Q: The target is the mRNA interferase RelE/StbE from Pasteurellaceae: MTYSLVLSSTFTKMFKRIDIRQGERILAFLLDNIDGCEDPRAHGKQLKGELRDKWSYRIGDYRVLASIDDGVVTVTATEVDHRKQVYKRR

The starting binder is a nanobody, numbered sequentially along its chain: QVQLVESGGGLVQAGGSLRLSCAASGITISSYTLAWYRQDPGKQRALVARINWDGRQKYDDSVKGRFTISRDNAKNTVHLQMNSLKPEDTAVYYCNAFNKEIADIYWGQGTQVTVSS

Computed backbone of the complex, before any changes:
């Protein structure tokens, strides 16, 4: 059983503001480790508090927030931004 | 509309060579990062090789020195030259393309490579 990656419209809007080299690193990470993976939780950390239903993946100074839906075997990347700012946009 | 079509797979003896090709239609690959992934039965896909739009290359450690990725923007193709093949290289190989600027990601349907001992 392998998970499919989906990029949300919110993620896409935020992602387009990231410079080309960091954006390529982020996409490469998602394709190498998340899309088609058996265990999307092994690559990230569960968030705490209000966001405890979300997972976070770290790529350099950036974080990707994601929802993992085991029922439809999908990881949805919902947000991306510089690491220090991700929690402030909840 | 957009298609990535792999070819060149097949059955080969250990120590042999294969050249995989991926033909793209519906996009112009010059602005895309291209890659080959492999999938073993019952396992997740794993990166084999990637070539960025600017020509930078990355290889999985297990294939370094044996495999070479290349792109031909004029023919809209990407290739994987696979030398010194081992039975452990047996897998379905997938072509992948992505473009950061428009957030496009495309996959091919895969081509089987089988290396017999």
């Amino acid at each position: 059983m392998t998970y499919s990656l989906v990029l949300s419209s919110t993620f896409t809007k935020m992602f387009k503001r990231i410079d080309i080299r960091q954006g390529e690193r982020i996409l490469a990470f998602l394709l190498d480790n998340i899309d088609g993976c058996e265990d999307p939780r092994a690559h990230g950390k569960q968030l705490k508090g209000e966001l405890r239903d979300k997972w976070s993946y770290r790529i350099g100074d950036y974080r990707v927030l994601a929802s993992i839906d085991d029922g439809v075997v999908t990881v949805t990347a919902t947000e991306v931004d510089h690491r220090k700012q991700v929690y402030k946009r909840r | 509309q957009v298609q990535l079509v792999e070819s060149g797979g097949g059955l080969v003896q250990a120590g042999g060579s294969l050249r995989l090709s991926c033909a793209a239609s519906g996009i112009t690959i010059s602005s895309y990062t291209l890659a080959w992934y492999r999938q073993d039965p019952g396992k997740q896909r794993a990166l084999v090789a990637r070539i960025n739009w600017d020509g930078r290359q990355k290889y999985d450690d297990s294939v370094k020195g044996r495999f070479t990725i290349s792109r031909d923007n004029a023919k809209n193709t990407v290739h994987l030259q696979m030398n010194s093949l081992k039975p452990e290289d047996t897998a379905v190989y997938y072509c992948n393309a992505f473009n950061k600027e428009i957030a496009d990601i495309y996959w091919g349907q895969g081509t089987q490579v089988t290396v017999s001992s």

Where do they meet?

A: The site centres on the target's helical residues from Thr12 to Asp32, with nearby loop residues such as Ile18 and Asp35. The nanobody uses CDR2, CDR3 and its framework. Every structure and outcome here is computed, and none rests on a binding measurement. Each mutant is compared with the template, the best design so far.

Q: What does Phe98Tyr do in the nanobody's CDR3?

A: Predicted affinity falls sharply. Phe98 rests against the target's Glu24, Leu27, Ala28 and Leu31, whereas the mutant has no reliable pose. This largely nonpolar patch may have no place for an added hydroxyl.

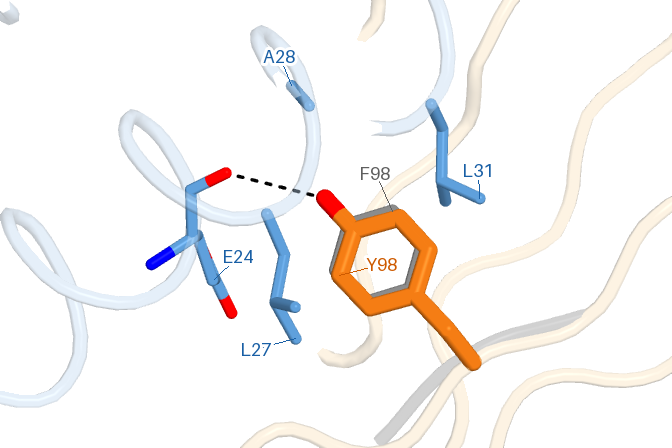
Phe98Tyr beside Glu24, Leu27, Ala28 and Leu31, with the old side chain gray, the new one orange and target residues blue. In every panel, a dashed line is a polar contact in that particular model; the text counts only contacts that most of the models share.

Q: And Asn96Val, also in CDR3?

A: It underperforms in silico. Either side chain only grazes the target's Leu31. Elsewhere, binder Thr33, Ala103 and Trp107 gain contacts, while Gln44, Leu47 and Glu101 lose their links to the target's Glu38, Asp32 and Ile20, respectively. The cost may come from this rearrangement.

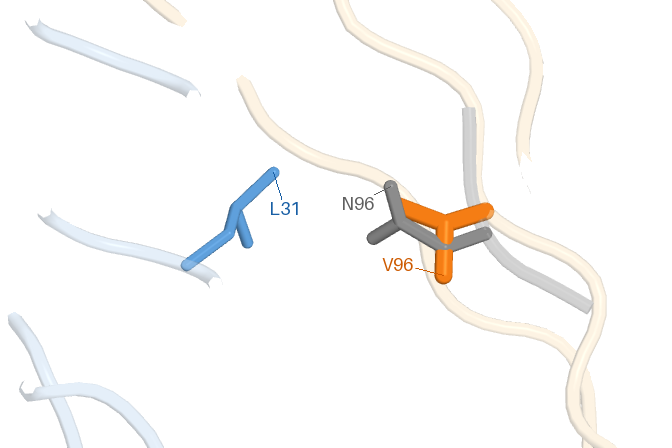
Asn96Val near target Leu31.

Q: How about Asn52Asp/Ile102Leu?

A: Computed binding goes down steeply, and the mutant cannot be placed with confidence. In the template, CDR2's Asn52 just brushes the target's Glu24, and CDR3's Ile102 its Lys16. Aspartate might repel Glu24, but the two mutations cannot be judged separately.

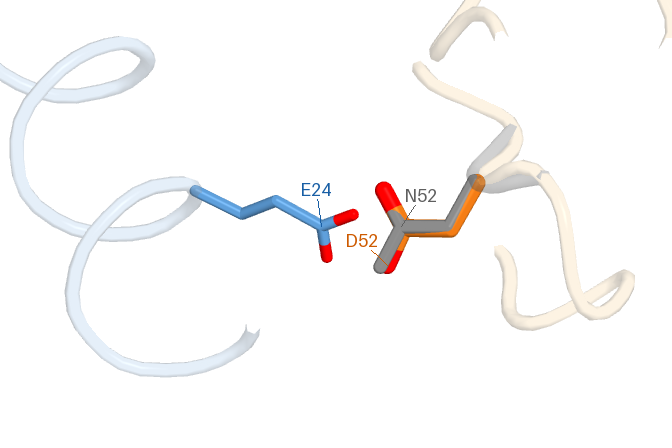
Asn52Asp near target Glu24, with the mutant laid onto the template's pose.

Q: What happens with Asn96Phe?

A: It is predicted to bind far worse, with no dependable pose. Asn96's marginal contact with the target's Leu31 hardly explains that. Since valine also loses ground, the position may prefer a small polar residue.

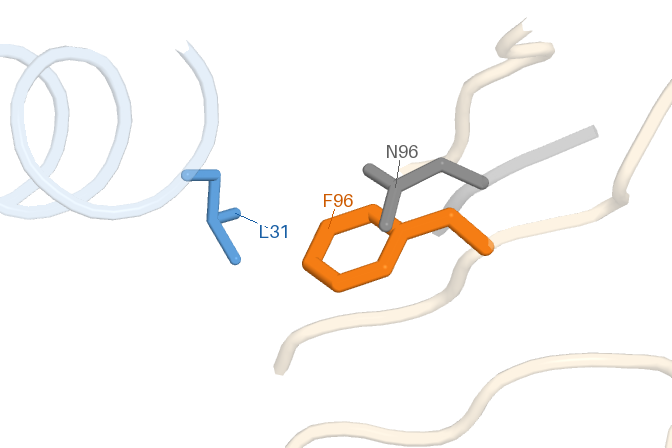
Asn96Phe near target Leu31.

Q: What about Lys58Arg/Asn99Asp, in CDR2 and CDR3?

A: Predicted affinity falls. The original residues skim the target's Asp32 and Leu27, respectively, and neither replacement keeps a stable contact. Binder Tyr37 also lets go of the target's Leu31, Gln44 of Glu38, and Glu101 of Ile20. Either mutation could be responsible.

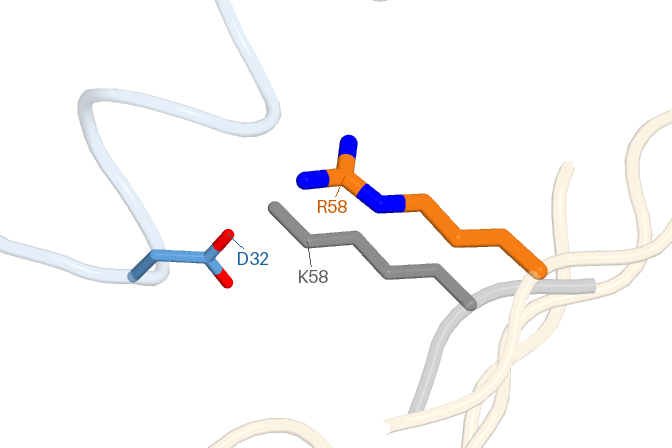
Lys58Arg near target Asp32.

Q: How does Glu101Leu fare in CDR3?

A: It underperforms by a wide margin in silico. Glu101 lies against the target's Ile20, seemingly a natural partner for leucine, yet no convincing pose emerges. The contacts do not explain the loss.

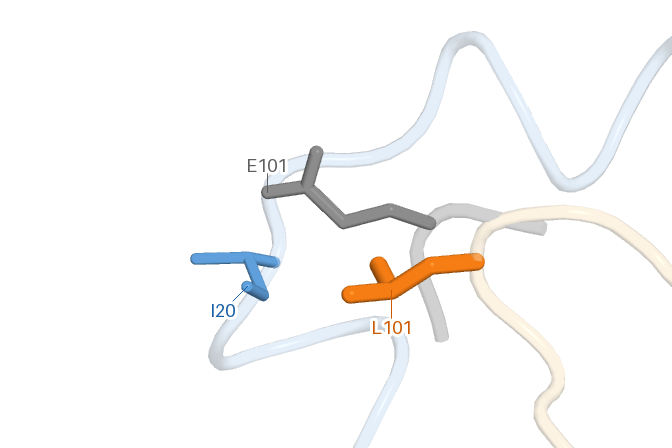
Glu101Leu beside target Ile20.

Q: And Lys100Glu/Ile105Val, in the same loop?

A: Computed binding drops heavily, leaving the pose uncertain. Lys100 nestles among the target's Phe15, Ile18, Ile20 and Gly23 and hydrogen-bonds to the backbone of Lys16 and Ile18. Glutamate cannot donate such bonds to backbone carbonyls, which is a plausible cause. However, valine also shortens the side chain that meets the target's Leu31.

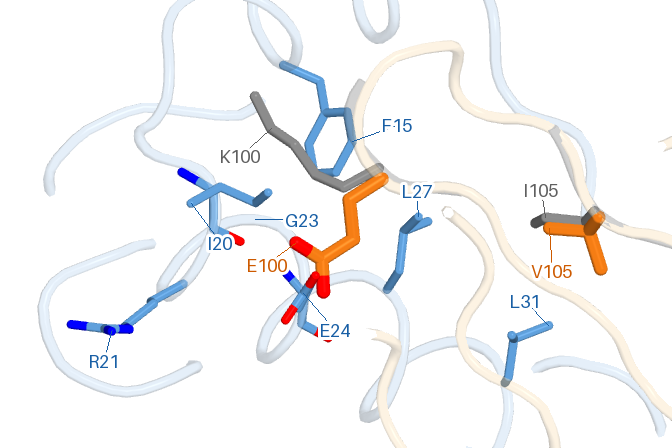
Lys100Glu/Ile105Val laid onto the template's pose, with target Phe15, Ile20, Arg21, Gly23, Glu24, Leu27 and Leu31.

Q: What does Arg50Tyr do in CDR2?

A: The mutant is predicted to bind much worse. Arg50 leans on the target's Ala28 and forms a salt bridge with Asp32. Tyrosine lacks the charge for that bridge, which may be why no trustworthy pose is found.

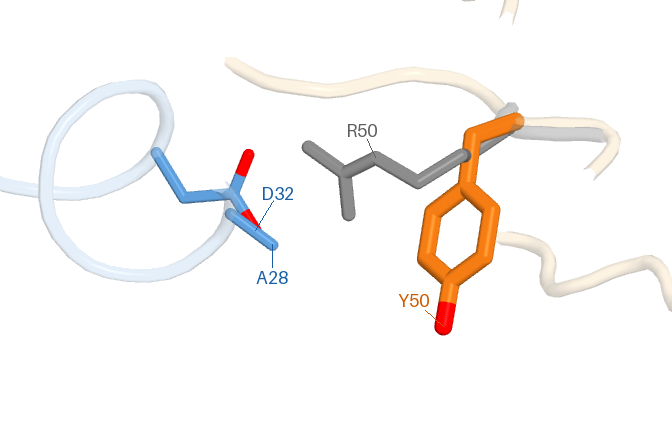
Arg50Tyr laid onto the template's pose, with target Ala28 and Asp32.

Q: And Trp53Arg, further along CDR2?

A: Predicted affinity rises, and this mutant becomes the template. Trp53 touches the target's Ile20 and Glu24 and hydrogen-bonds to the latter; Arg53 keeps only the Ile20 contact. Binder Lys100 gains a hydrogen bond to the backbone of the target's Phe15, while Gln44 loses its bond to Glu38. A positive charge near Glu24 may help, though this model shows no salt bridge from Arg53.

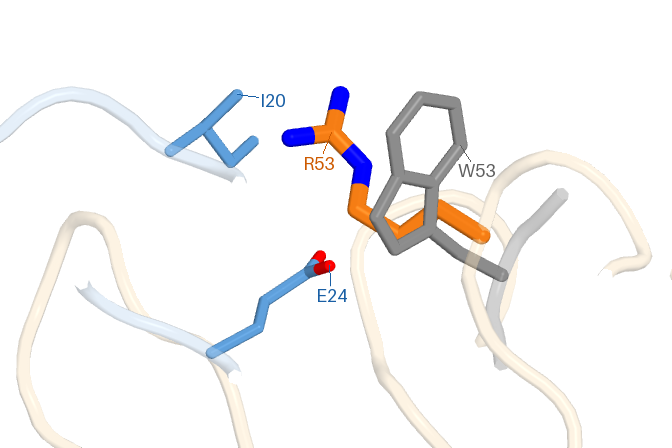
Trp53Arg beside target Ile20 and Glu24.

Q: With Arg53 in place, what about Arg50Val/Asn99Phe?

A: Computed binding goes down a long way, and the pose is unresolved. Valine cannot form Arg50's salt bridge with the target's Asp32, while phenylalanine adds bulk where Asn99 hardly reaches the target's Leu27. The missing bridge fits the Arg50Tyr result, but both mutations may contribute.

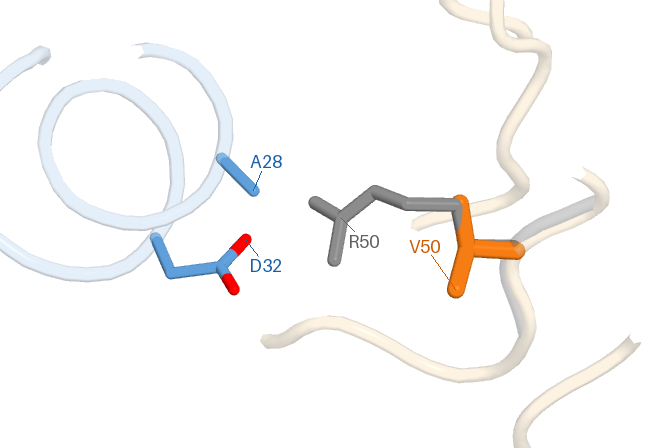
Arg50Val near target Ala28 and Asp32, with the mutant laid onto the template's pose.

Q: How does Thr33Arg/Arg56His fare?

A: It strongly underperforms in silico, without a reliable pose. CDR1's Thr33 only grazes the target's Glu24. CDR2's Arg56 forms a salt bridge with Glu24 but also lies near the target's like-charged Arg21. Arginine may be too large at position 33, although histidine's share is unknown.

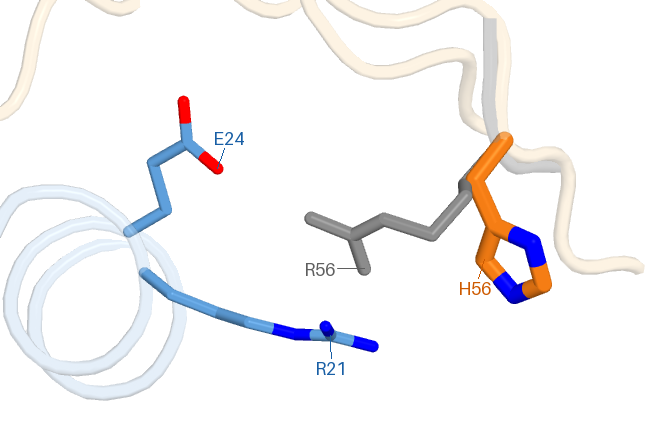
Arg56His near target Arg21 and Glu24, with the mutant laid onto the template's pose.

Q: What does Phe98Tyr do on this template?

A: Predicted affinity again falls sharply. This time there is a pose: Tyr98 keeps the target's Leu27 and Leu31 but loses Glu24 and Ala28. The hydroxyl seems to stop the ring from settling as phenylalanine does.

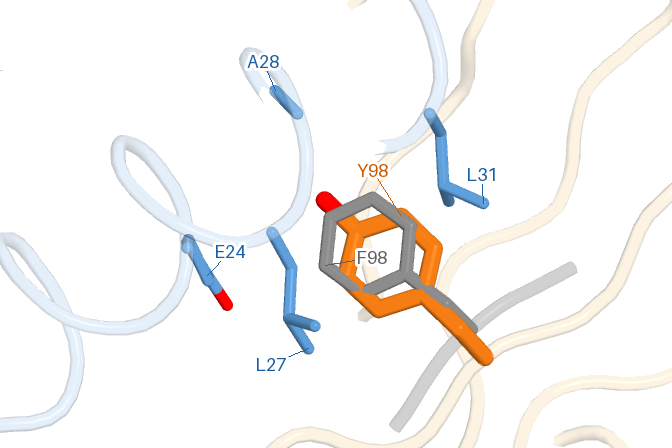
Phe98Tyr beside target Glu24, Leu27, Ala28 and Leu31.

Q: And Thr33Arg/Ile105Leu?

A: The pair is predicted to bind far worse and cannot be confidently positioned. It lengthens the side chain near the target's Glu24 and reshapes the one against Leu31. Both mutants containing Arg33 do poorly, which casts suspicion on it, but neither isolates it.

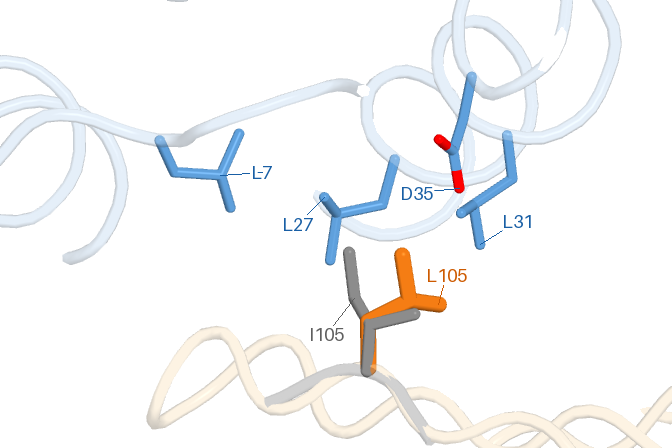
Ile105Leu near target Leu7, Leu27, Leu31 and Asp35, with the mutant laid onto the template's pose.

Q: What about Phe98Ile?

A: Computed binding plunges, and no credible pose remains. Isoleucine is nonpolar but lacks the flat ring that spans the target's helix from Glu24 to Leu31. Taken with tyrosine, this suggests that shape matters as well as hydrophobicity.

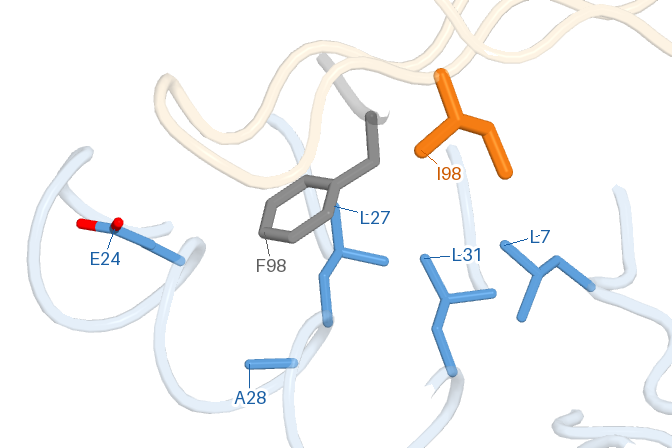
Phe98Ile with target Leu7, Glu24, Leu27, Ala28 and Leu31.

Q: How about Arg50Leu/Ile105Arg?

A: It underperforms severely in silico, and its placement is uncertain. The pair removes the charge facing the target's Asp32 and puts one where Ile105 meets the target's nonpolar Leu31. Either mismatch could account for the result.

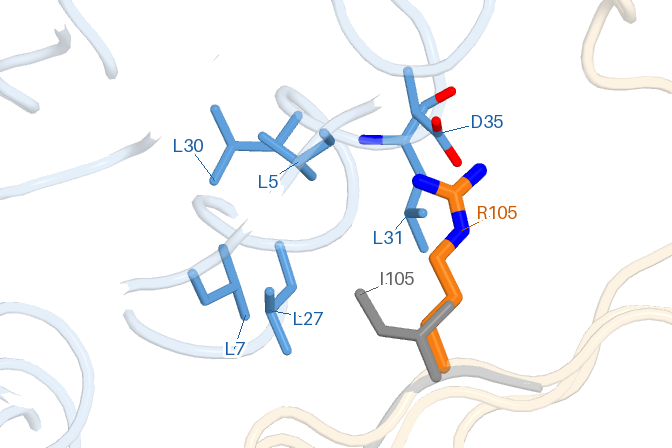
Ile105Arg near target Leu5, Leu7, Leu27, Leu30, Leu31 and Asp35, with the mutant laid onto the template's pose.

Q: What happens with Phe98Arg?

A: Predicted affinity falls steeply, with no dependable pose. Although the target's Glu24 is nearby, a flexible, charged side chain is probably a poor substitute for a ring over Leu27, Ala28 and Leu31.

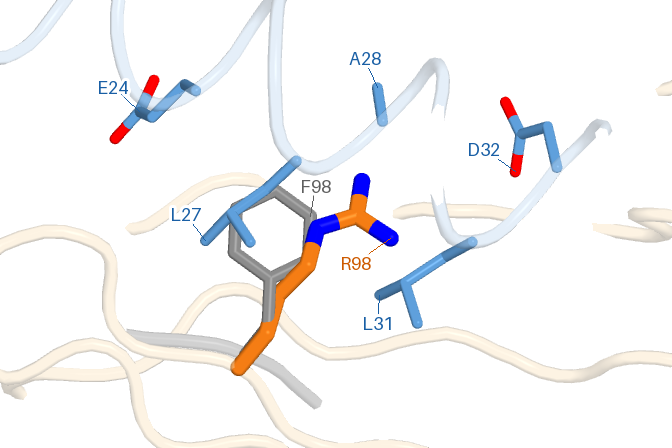
Phe98Arg with target Glu24, Leu27, Ala28, Leu31 and Asp32.

Q: And Arg50Ile?

A: This mutant is predicted to bind much worse and has no settled pose. Isoleucine might suit the target's Ala28, but it cannot pair with Asp32. Every replacement tried here removes the positive charge, so the salt bridge looks important.

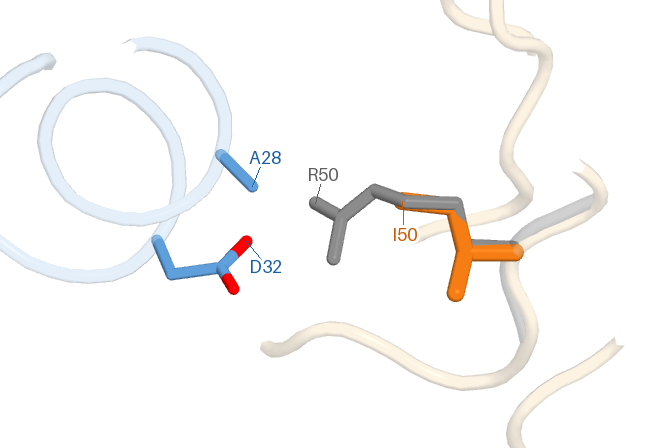
Arg50Ile laid onto the template's pose, with target Ala28 and Asp32.

Q: What does Thr33Val/Arg56Ile do?

A: Computed binding goes up, and both mutations join the template. Val33 sits against the target's Glu24, which threonine only brushed, and binder Lys100 now touches Glu24 too. Ile56 has no lasting target contact, so the salt bridge to Glu24 disappears along with the like-charge approach to Arg21. Closer packing, reduced repulsion or both may explain the gain.

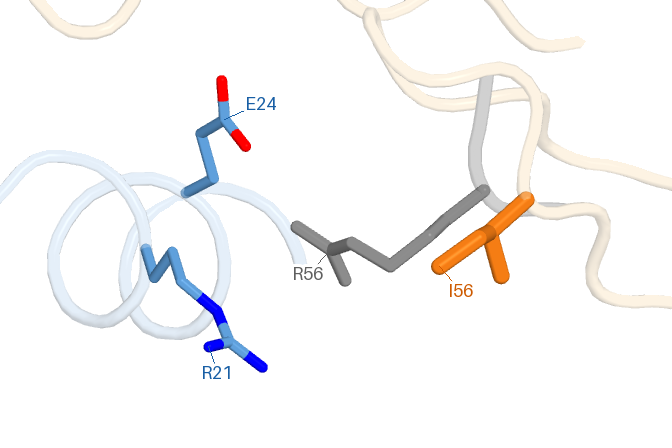
Arg56Ile near target Arg21 and Glu24.

Q: And Ala103Val, in CDR3?

A: It outperforms the template in silico and is carried forward. Ala103 meets only the target's Phe15, whereas Val103 also reaches Thr12 and Lys16. The extra methyl groups probably fill space along the helix.

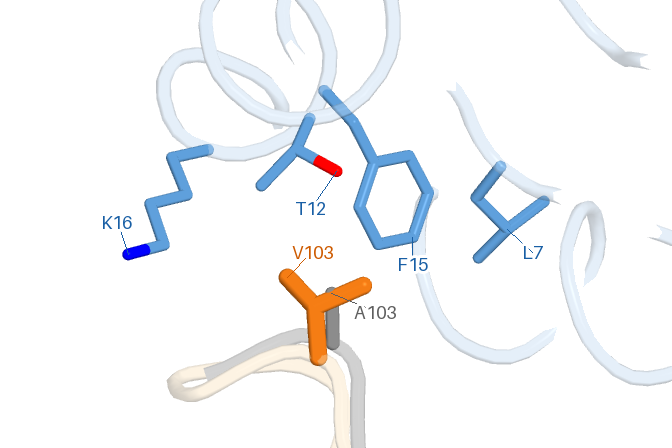
Ala103Val with target Leu7, Thr12, Phe15 and Lys16.

Q: Which design is best overall?

A: The one carrying Thr33Val/Trp53Arg/Arg56Ile/Ala103Val: QVQLVESGGGLVQAGGSLRLSCAASGITISSYVLAWYRQDPGKQRALVARINRDGIQKYDDSVKGRFTISRDNAKNTVHLQMNSLKPEDTAVYYCNAFNKEIVDIYWGQGTQVTVSS

It is predicted to bind far better than the starting nanobody, with a confidently modelled interface. In this complex, binder Arg53 does form a salt bridge with the target's Glu24, and binder Asp54 forms one with Arg21.

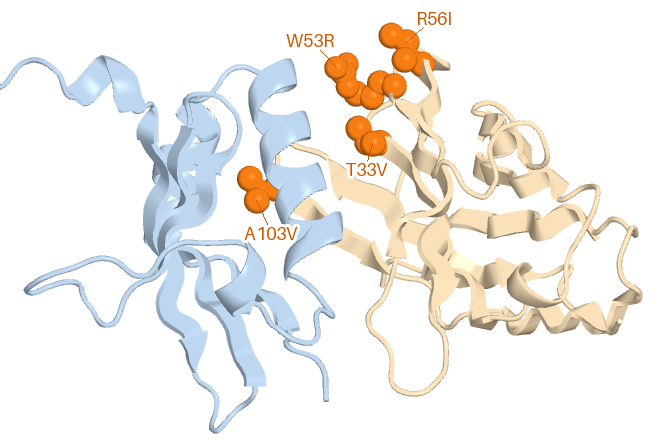
The final complex, with the target pale blue, the binder pale orange and the side chains that differ from the start as orange spheres.

Q: So what does this target want from a binder?

A: The predictions favor nonpolar cover for its helix, with matched charges alongside. The clearest preferences are phenylalanine at binder position 98, over the target's Leu27, Ala28 and Leu31, and arginine at 50, paired with Asp32. They also favor arginine at 53, near the target's Ile20 and Glu24, and valine at 103, against Thr12, Phe15 and Lys16.

Val33 and Ile56 are supported only as a pair. Lys100, bonding to the target's backbone, and Ile105, against its Leu31, look worth keeping, though neither is mutated alone. In the framework, Tyr37 and Leu47 meet the target's Asp32, Arg45 pairs with Asp35, and Gln44 holds Glu38.

The predictions argue against even a conservative replacement of Phe98, an uncharged residue at 50, hydrophobic replacements for Asn96 or Glu101 and, less certainly, arginine at 33.